User: The target is a bacterial metallopeptidase family protein: MTFKVSKEEFERLVGKAVDALPRKFAKILKEEVPVVVRFRPARDEKKNLGLEEDELLLGLSTGPVKGGRVLEDSGGQEPPMIHLFQGDIEESSDSRAGLEREVRMTLIHELGHYLGMTEEDMERLGYE

The starting nanobody, numbered sequentially along its chain: EVQLVESGGGLVQAGGSLRLSCVASGILGRFQALAWYRQPPGNERDWVATIGAWPANYADSVKGRFTVSRDNAKNTLYLQMNSLEPEDTATYYCWDYTNLIWGQGTLVTVSS

Folding the sequences together gives this model.
Amino acid sequence: MTFKVSKEEFERLVGKAVDALPRKFAKILKEEVPVVVRFRPARDEKKNLGLEEDELLLGLSTGPVKGGRVLEDSGGQEPPMIHLFQGDIEESSDSRAGLEREVRMTLIHELGHYLGMTEEDMERLGYE
Amino acid sequence: EVQLVESGGGLVQAGGSLRLSCVASGILGRFQALAWYRQPPGNERDWVATIGAWPANYADSVKGRFTVSRDNAKNTLYLQMNSLEPEDTATYYCWDYTNLIWGQGTLVTVSS
């Protein structure tokens, strides 16, 4: 059973997850890396990651990692950005509590990619 | 259906300034990001600047000269361009990361 919320309520849950992070991480999202809520990943995004059409993609980190830079590419580096896919996250959840947990865990995982964190560090942050 | 409409382009002398606007047909949300891209004549579209309700980010070639901002009450994204150079000549496009749509573009020509 899929638990679904409005776009506005989903954004409220994302805001709650951001505000619940330790201050140093919340500051990074406020000052360095925009978070964008989208409904579904684009087909070519999943294809480029080697995912099948029926596989879920809950979030995606794009652009340079923290401290990284585009050295020789002249095409203008895209900004760092965290994408959360509301529809895919809802499909992975069957309750409000589950949805809130999945939003938090997806956000932390994508922030971890930006920060170069280990899977263990990301799990510890998500359960605090 | 979301639409983006750019305006404010024109002819300007090197060293001059222009302010571009991009009006969105829908309400700009907390977790929605918008960007300016530009396409110089005969070239590909290049990223210029991005802003959400969170931070603004800039391509290195425009840092210190361009400022992106947004006015949520007017659902409008702005690009203030100062110290313009002939290399800034391009069609400037607005992009919405949430809805994956482009505006129609507005031409900026910087003469030497």
């Amino acid at each position: 059973m899929t638990f679904k919320v409005s776009k506005e309520e989903f954004e409220r849950l994302v805001g709650k997850a951001v505000d619940a992070l330790p201050r140093k991480f919340a500051k990074i999202l406020k000052e360095e890396v925009p978070v964008v809520v989208r409904f579904r990943p684009a087909r070519d995004e999943k294809k480029n990651l080697g995912l099948e059409e029926d596989e879920l993609l809950l979030g995606l980190s794009t652009g340079p990692v923290k401290g990284g830079r585009v050295l020789e590419d002249s095409g203008g580096q895209e900004p760092p950005m965290i994408h959360l896919f509301q529809g895919d996250i809802e499909e992975s959840s069957d309750s409000r509590a589950g949805l809130e947990r999945e939003v938090r865990m997806t956000l932390i995982h994508e922030l971890g990619h930006y920060l170069g964190m280990t899977e263990e560090d990301m799990e510890r942050l998500g359960y605090e | 259906e979301v639409q983006l409409v750019e305006s404010g382009g024109g002819l300007v002398q090197a060293g001059g300034s222009l302010r571009l606007s991009c009006v969105a047909s829908g309400i700009l949300g907390r977790f929605q990001a918008l960007a300016w891209y530009r396409q110089p004549p005969g070239n590909e579209r290049d990223w210029v600047a991005t802003i959400g309700a969170w931070p603004a980010n800039y391509a290195d070639s425009v840092k210190g000269r361009f400022t992106v901002s947004r006015d949520n009450a007017k659902n409008t994204l702005y690009l203030q361009m100062n110290s313009l150079e002939p290399e800034d000549t391009a069609t400037y496009y607005c992009w919405d990361y949430t809805n994956l749509i482009w505006g129609q573009g507005t031409l900026v020509t910087v003469s030497s």

Reply: The structures and binding effects here are all predictions, not measurements, and may be mistaken.

User: T98F in the nanobody: good idea or bad idea for binding?

Reply: Bad idea; predicted binding drops sharply. T98, in CDR3, hydrogen-bonds to the backbone of the target's V37, and the mutant cannot be placed with confidence. Phenylalanine has no hydroxyl and may be too bulky against that strand.

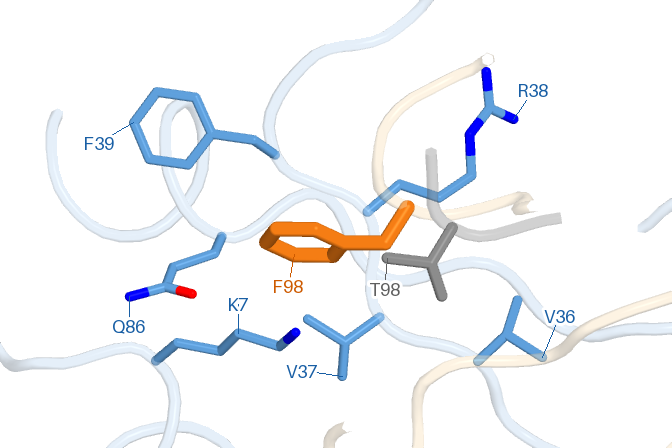
T98F near target V36, V37 and R38, with the old side chain gray, the new one orange and target residues blue. Only one of the repeated predictions is pictured each time, with dashes for its possible hydrogen bonds; the text counts only contacts that most of the models share.

User: If we make T50M and T98W, do we lose affinity?

Reply: Yes, predicted affinity falls steeply. T50, in CDR2, rests on the target's P79 and T98 bonds to its strand, but no reliable pose emerges once both are enlarged. Crowding at 98 is plausible again, though M50 could contribute.

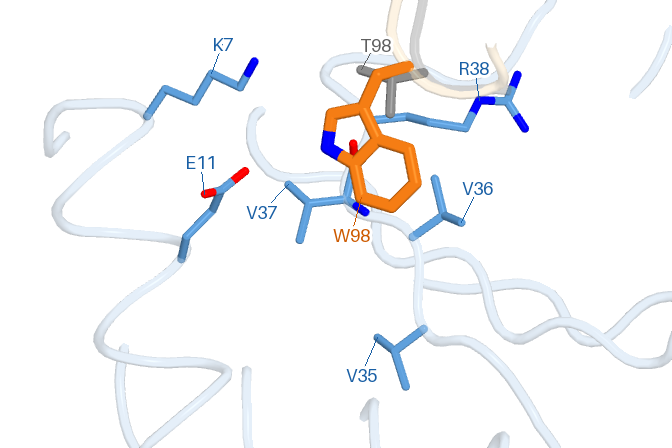
T98W, overlaid on the earlier pose, near target V36, V37 and R38.

User: Would T98V be preferred over the starting design?

Reply: Yes, it is predicted to bind better and becomes the working design. Valine gives up the hydrogen bond and packs against the target's V36 and R38. The binder's F31 also reaches target V36, while W54 takes over from P55 in touching target P34. Valine is about threonine's size, so a compact, greasy side chain seems to suit this spot.

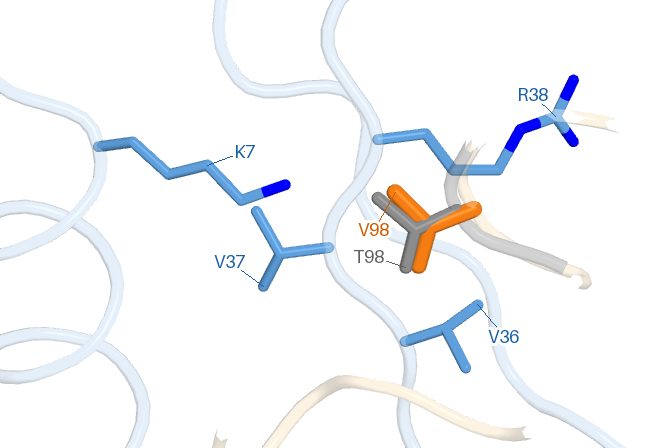
T98V beside target V36, V37 and R38.

User: Should I prioritize R30S with W54L?

Reply: No, deprioritize it; computed binding falls a long way. R30, in CDR1, forms a salt bridge with the target's D19, and W54, in CDR2, lies against its K30 and P34. Without that charge and broad ring there is no dependable pose, and either loss could be responsible.

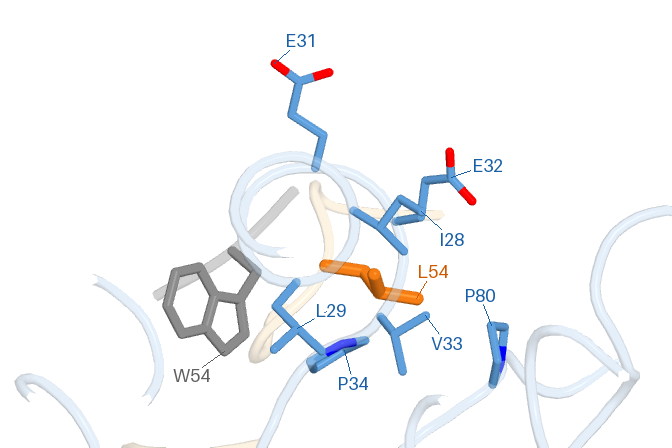
W54L, overlaid on the earlier pose, near target L29, E31 and P34.

User: Tell me what R30Y with F31V does to affinity.

Reply: It greatly lowers predicted affinity, leaving the pose uncertain. Tyrosine cannot keep R30's salt bridge. The binder's F31 fits between the target's helix, at E11, V14 and G15, and its strand, V35 to V37, with a backbone hydrogen bond to that V37. Valine probably underfills this space, but the two effects are not separated.

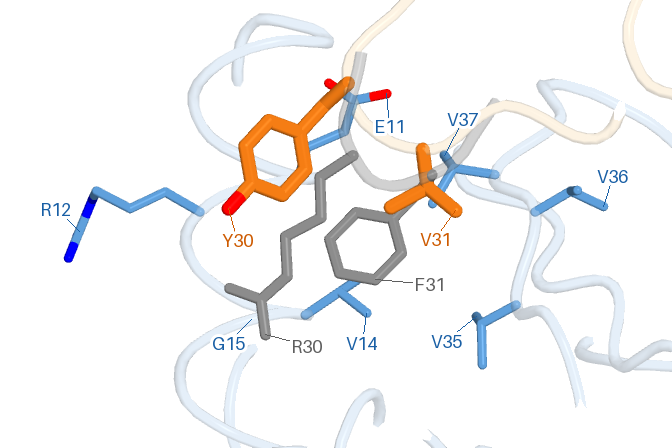
R30Y and F31V, overlaid on the earlier pose, near target E11, V14, G15 and V37.

User: V98F with L100Q: good idea or bad idea?

Reply: Bad idea; modelled binding is far weaker, with no trustworthy pose. In CDR3, V98 and L100 both lean on the target's R38, and V98 on its V36 too. The result fits the earlier trouble with rings at 98, although polar glutamine may also spoil the packing at 100.

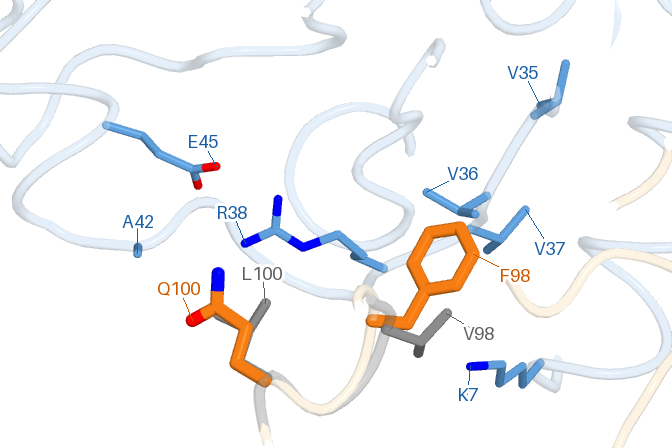
V98F and L100Q, overlaid on the earlier pose, near target V36, V37 and R38.

User: If we make P55I and Y97L, do we lose affinity?

Reply: Yes, a great deal, by prediction. In CDR2, P55 only grazes the target's K30, whereas I55 packs on its K30 and E31. In CDR3, Y97 rests on the target's M81, which L97 hardly reaches. The pose shifts: the binder's R30 and F31 gain backbone hydrogen bonds to target E11, but the salt bridge and T50's contact with target P79 go. Neither mutation can be blamed alone.

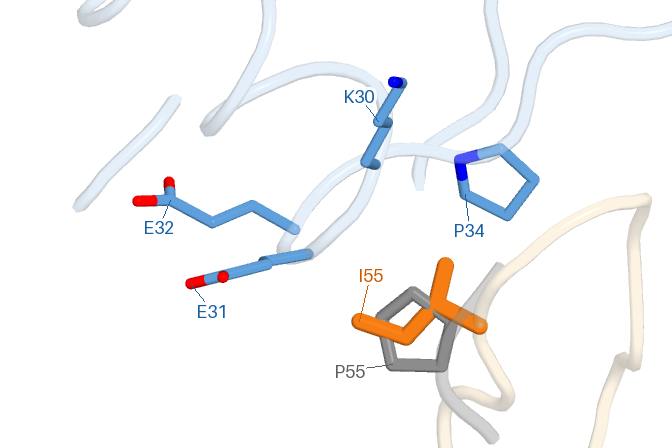
P55I beside target K30, E31, E32 and P34.

User: Would W54Y be preferred over the working design?

Reply: No, the working design is predicted to bind better. The smaller ring keeps the target's K30 but loses its P34, and the binder's R30 trades its salt bridge for a backbone hydrogen bond to target E11. With P55 contributing so little next door, tryptophan's reach may matter.

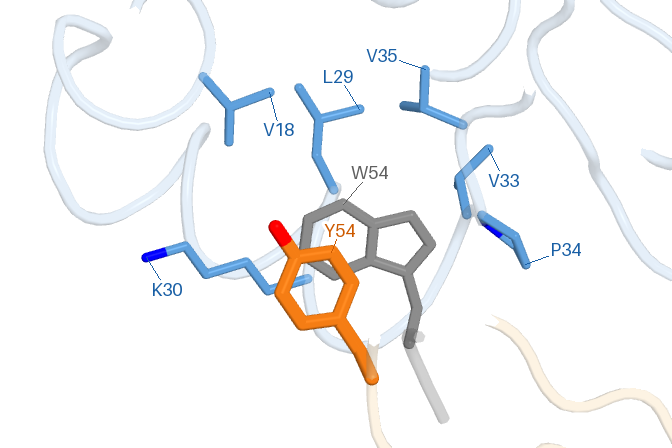
W54Y near target V18, K30 and P34.

User: Should I prioritize R30S by itself?

Reply: No; predicted binding falls sharply and no convincing pose remains. Serine is too short and lacks the charge to pair with the target's D19, which suggests that the salt bridge anchors the current design.

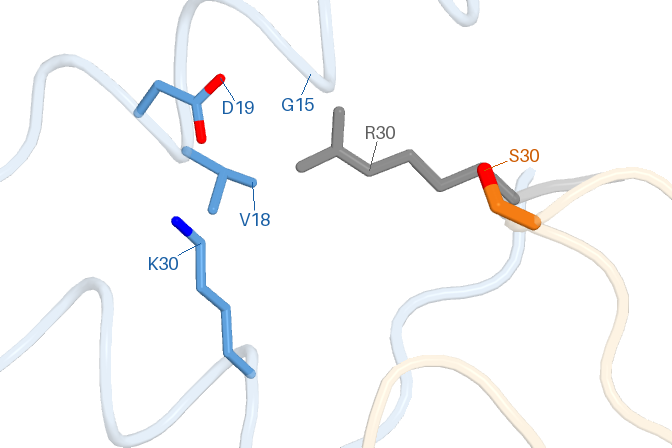
R30S, overlaid on the earlier pose, near target V18 and D19.

User: Tell me what W54Y with P55I does to affinity.

Reply: It raises predicted affinity, and this becomes the working design. Y54 packs on the target's V18 and K30, and I55 on its K30 and E31. The binder's R30 leaves target D19 and, along with F31, makes a backbone hydrogen bond to target E11, while the binder's A33 meets target V36. Since W54Y alone is unfavorable, I55 makes the difference here, perhaps by covering helix surface that proline scarcely reaches.

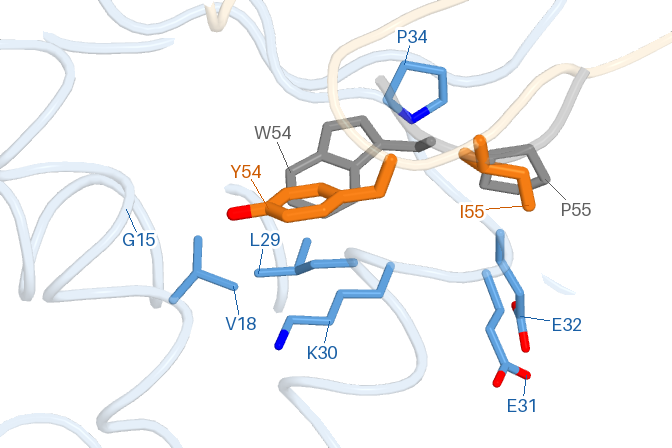
W54Y and P55I near target V18, K30, E31 and P34.

User: R30S with N57L: good idea or bad idea?

Reply: Good idea; predicted affinity rises, and both mutations join the working design. S30 keeps the backbone hydrogen bond to the target's E11 and adds one from its hydroxyl. In CDR2, N57 bonds to the backbone of target E32 and touches P34; leucine gives up that bond but packs on both target prolines P34 and P80, a good match for a nonpolar side chain. Either mutation may drive the gain. Serine is probably acceptable now because the salt bridge is already gone.

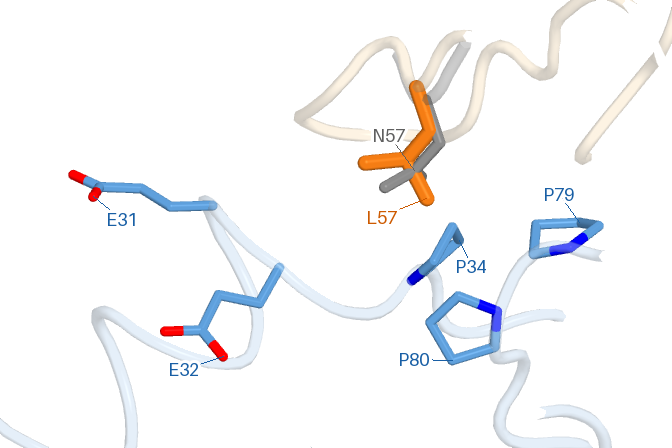
N57L beside target E32, P34 and P80.

User: If we make F31W and A59S, do we lose affinity?

Reply: No, predicted affinity is kept, but without a gain the working design stays. W31 retains all of F31's contacts, reaches the target's V18 and adds a hydrogen bond to the backbone of its E11. Position 59, in CDR2, only brushes target Q77 either way. The space at 31 seems to accept a larger ring without rewarding it.

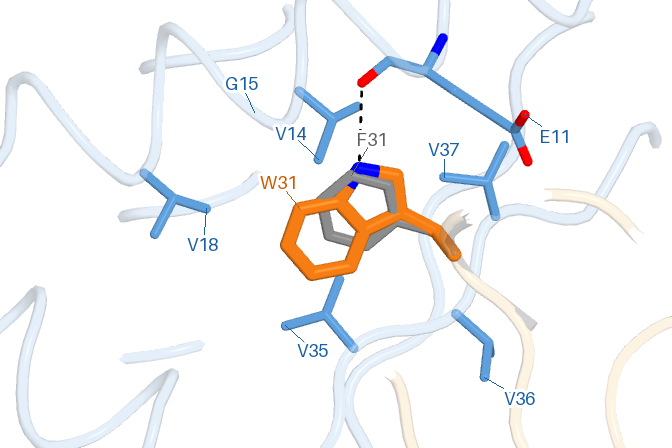
F31W among target E11, V14, V18 and V37.

User: Would I55S with Y97E be preferred over the working design?

Reply: No; neither is predicted to bind better. S55 replaces I55's packing on the target's K30, E31, E32 and P34 with a hydrogen bond to the backbone of that K30. E97 keeps target M81 and adds V36 and H83. A loss and a gain may cancel, or both positions may be tolerant.

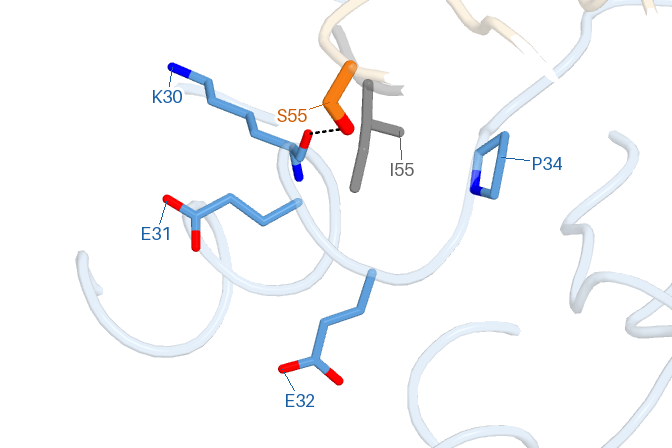
I55S near target K30, E31, E32 and P34.

User: Should I prioritize Y54F?

Reply: No particular reason; computed binding is essentially unchanged. Phenylalanine lies against the target's K30 just as tyrosine does, so the hydroxyl appears dispensable.

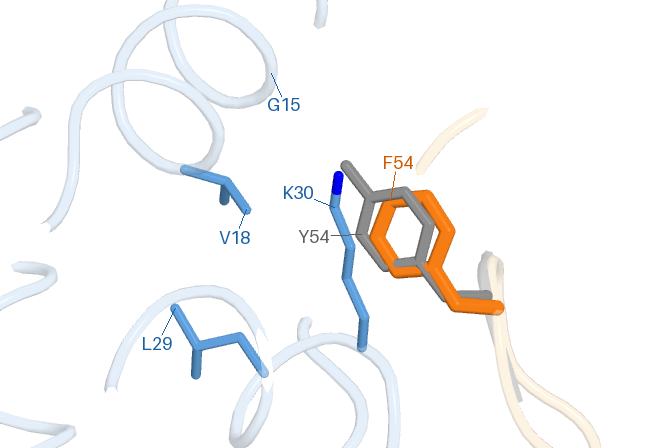
Y54F near target V18, L29 and K30.

User: Tell me what Y54E does to affinity.

Reply: It leaves predicted affinity about the same. Glutamate makes only glancing contact with the target's K30 and no salt bridge. The binder's T50 and V98 pick up target P79 and V36, respectively. Even the ring seems optional now, possibly because I55 and L57 hold this loop on the target.

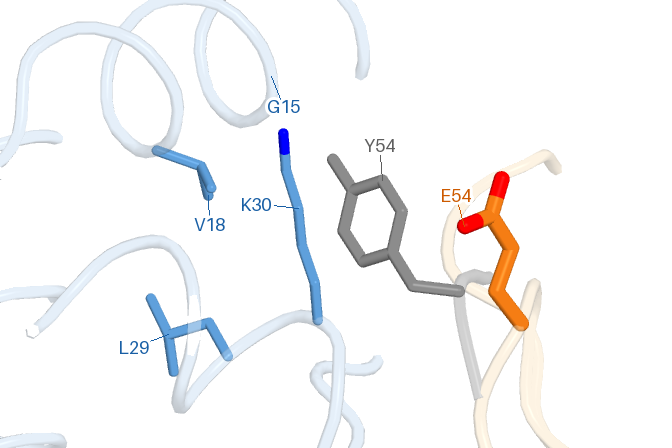
Y54E near target V18, L29 and K30.

User: Y54V with A59S: good idea or bad idea?

Reply: Neither, really. Modelled binding holds steady. V54 loses most of tyrosine's contact with the target's K30, and S59, like alanine, only skims its Q77. Position 54 again appears to carry little in this design.

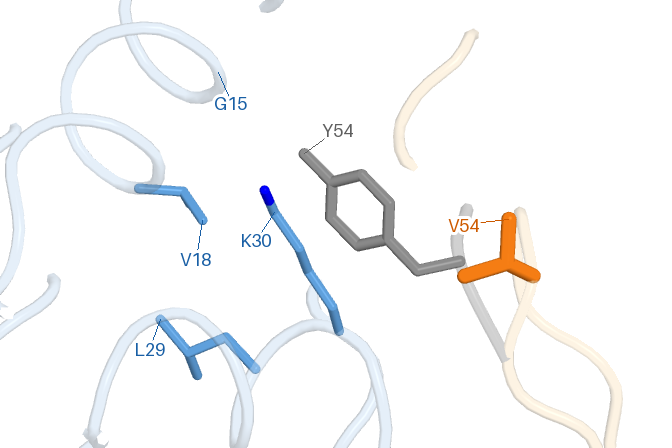
Y54V near target V18, L29 and K30.

User: If we make S30D, do we lose affinity?

Reply: No, predicted affinity is kept, and the working design stays. Aspartate loses serine's side-chain hydrogen bond and puts a negative charge beside the target's E11, which would normally be unfavorable. It still packs against that residue and keeps the backbone hydrogen bond, which may be the more important one.

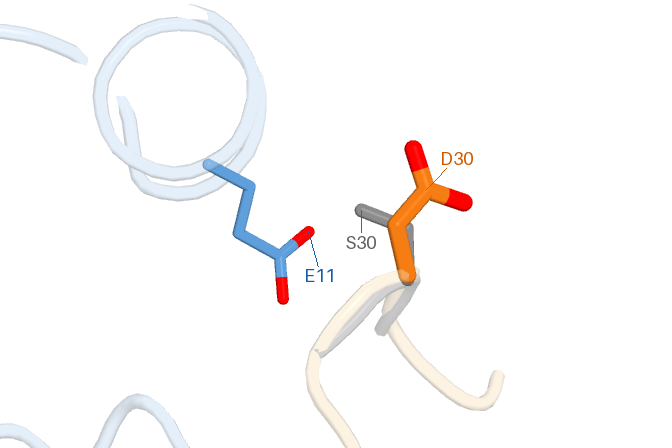
S30D beside target E11.

User: Would G29Q with L57N be preferred over the working design?

Reply: No, the working design is predicted to bind better. In CDR1, Q29 packs on the target's K7, which glycine hardly touches, but S30 loses its side-chain bond to target E11. N57 regains the bond to the backbone of target E32 and loses target P80. That fits a preference for nonpolar packing at 57, though replacing the flexible glycine could also be costly.

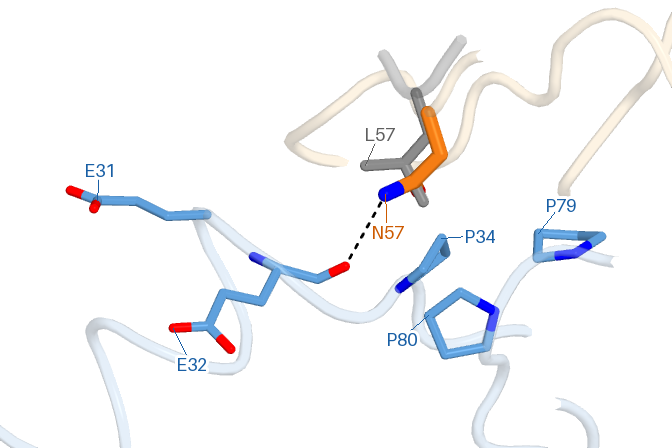
L57N near target E32, P34 and P80.

User: Should I prioritize L57V with A59K?

Reply: No particular reason; predicted binding is about level. V57 keeps the target's P34 but falls short of its P80, while the longer K59 packs on its Q77. Either that new contact compensates or reaching target P80 is not essential.

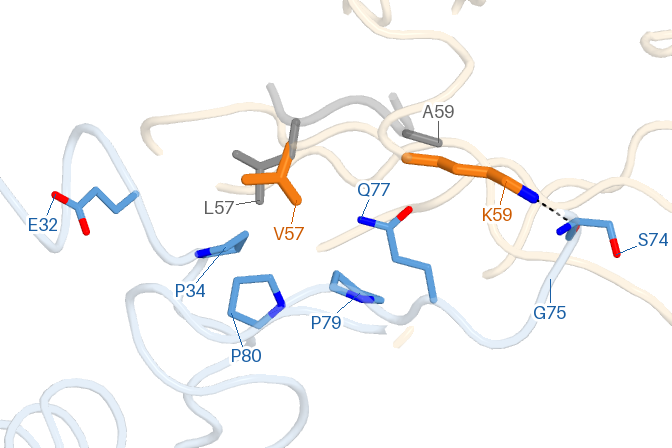
L57V and A59K near target P34, Q77 and P80.

User: Which design comes out best, and what does this target want?

Reply: The best carries R30S, W54Y, P55I, N57L and T98V. It has a confidently modelled interface and is predicted to bind far better than the start: EVQLVESGGGLVQAGGSLRLSCVASGILGSFQALAWYRQPPGNERDWVATIGAYIALYADSVKGRFTVSRDNAKNTLYLQMNSLEPEDTATYYCWDYVNLIWGQGTLVTVSS

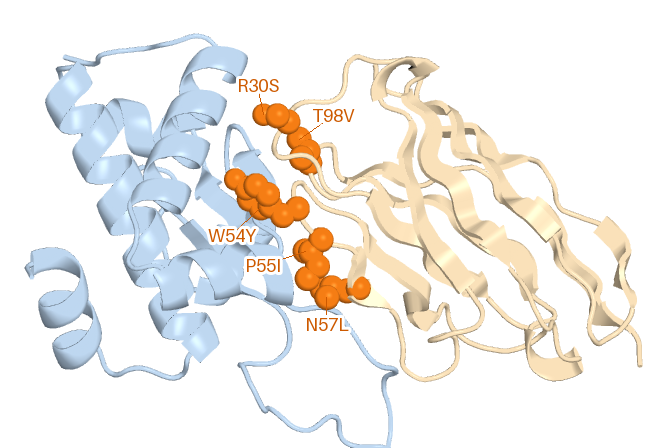
The whole final complex, with the target pale blue, the binder pale orange and side chains that differ from the start as orange spheres.

The predictions favor an aromatic residue at binder position 31, phenylalanine or tryptophan, between the target's helix at E11 to G15 and its strand at V35 to V37. They favor compact, nonpolar valine at 98, against target R38 alongside L100. In CDR2 they favor I55 along target K30 to E32 and a nonpolar residue at 57 on target P34, although serine at 55 is tolerated together with Y97E. The framework's Y37 and W47 hold the target's Q77 to P79 loop, but neither is varied.

Some preferences depend on context. Binder position 30 appears to need arginine while it pairs with target D19, but accepts serine or aspartate once its backbone bonds to target E11. Position 54 prefers tryptophan next to P55, yet takes aromatic, acidic or small side chains with I55 and L57 in place.

The predictions argue against large rings at 98 and against removing the salt bridge before other contacts can replace it. Shrinking 31, leucine at 97 and asparagine at 57 also look risky, though each is judged only alongside another mutation.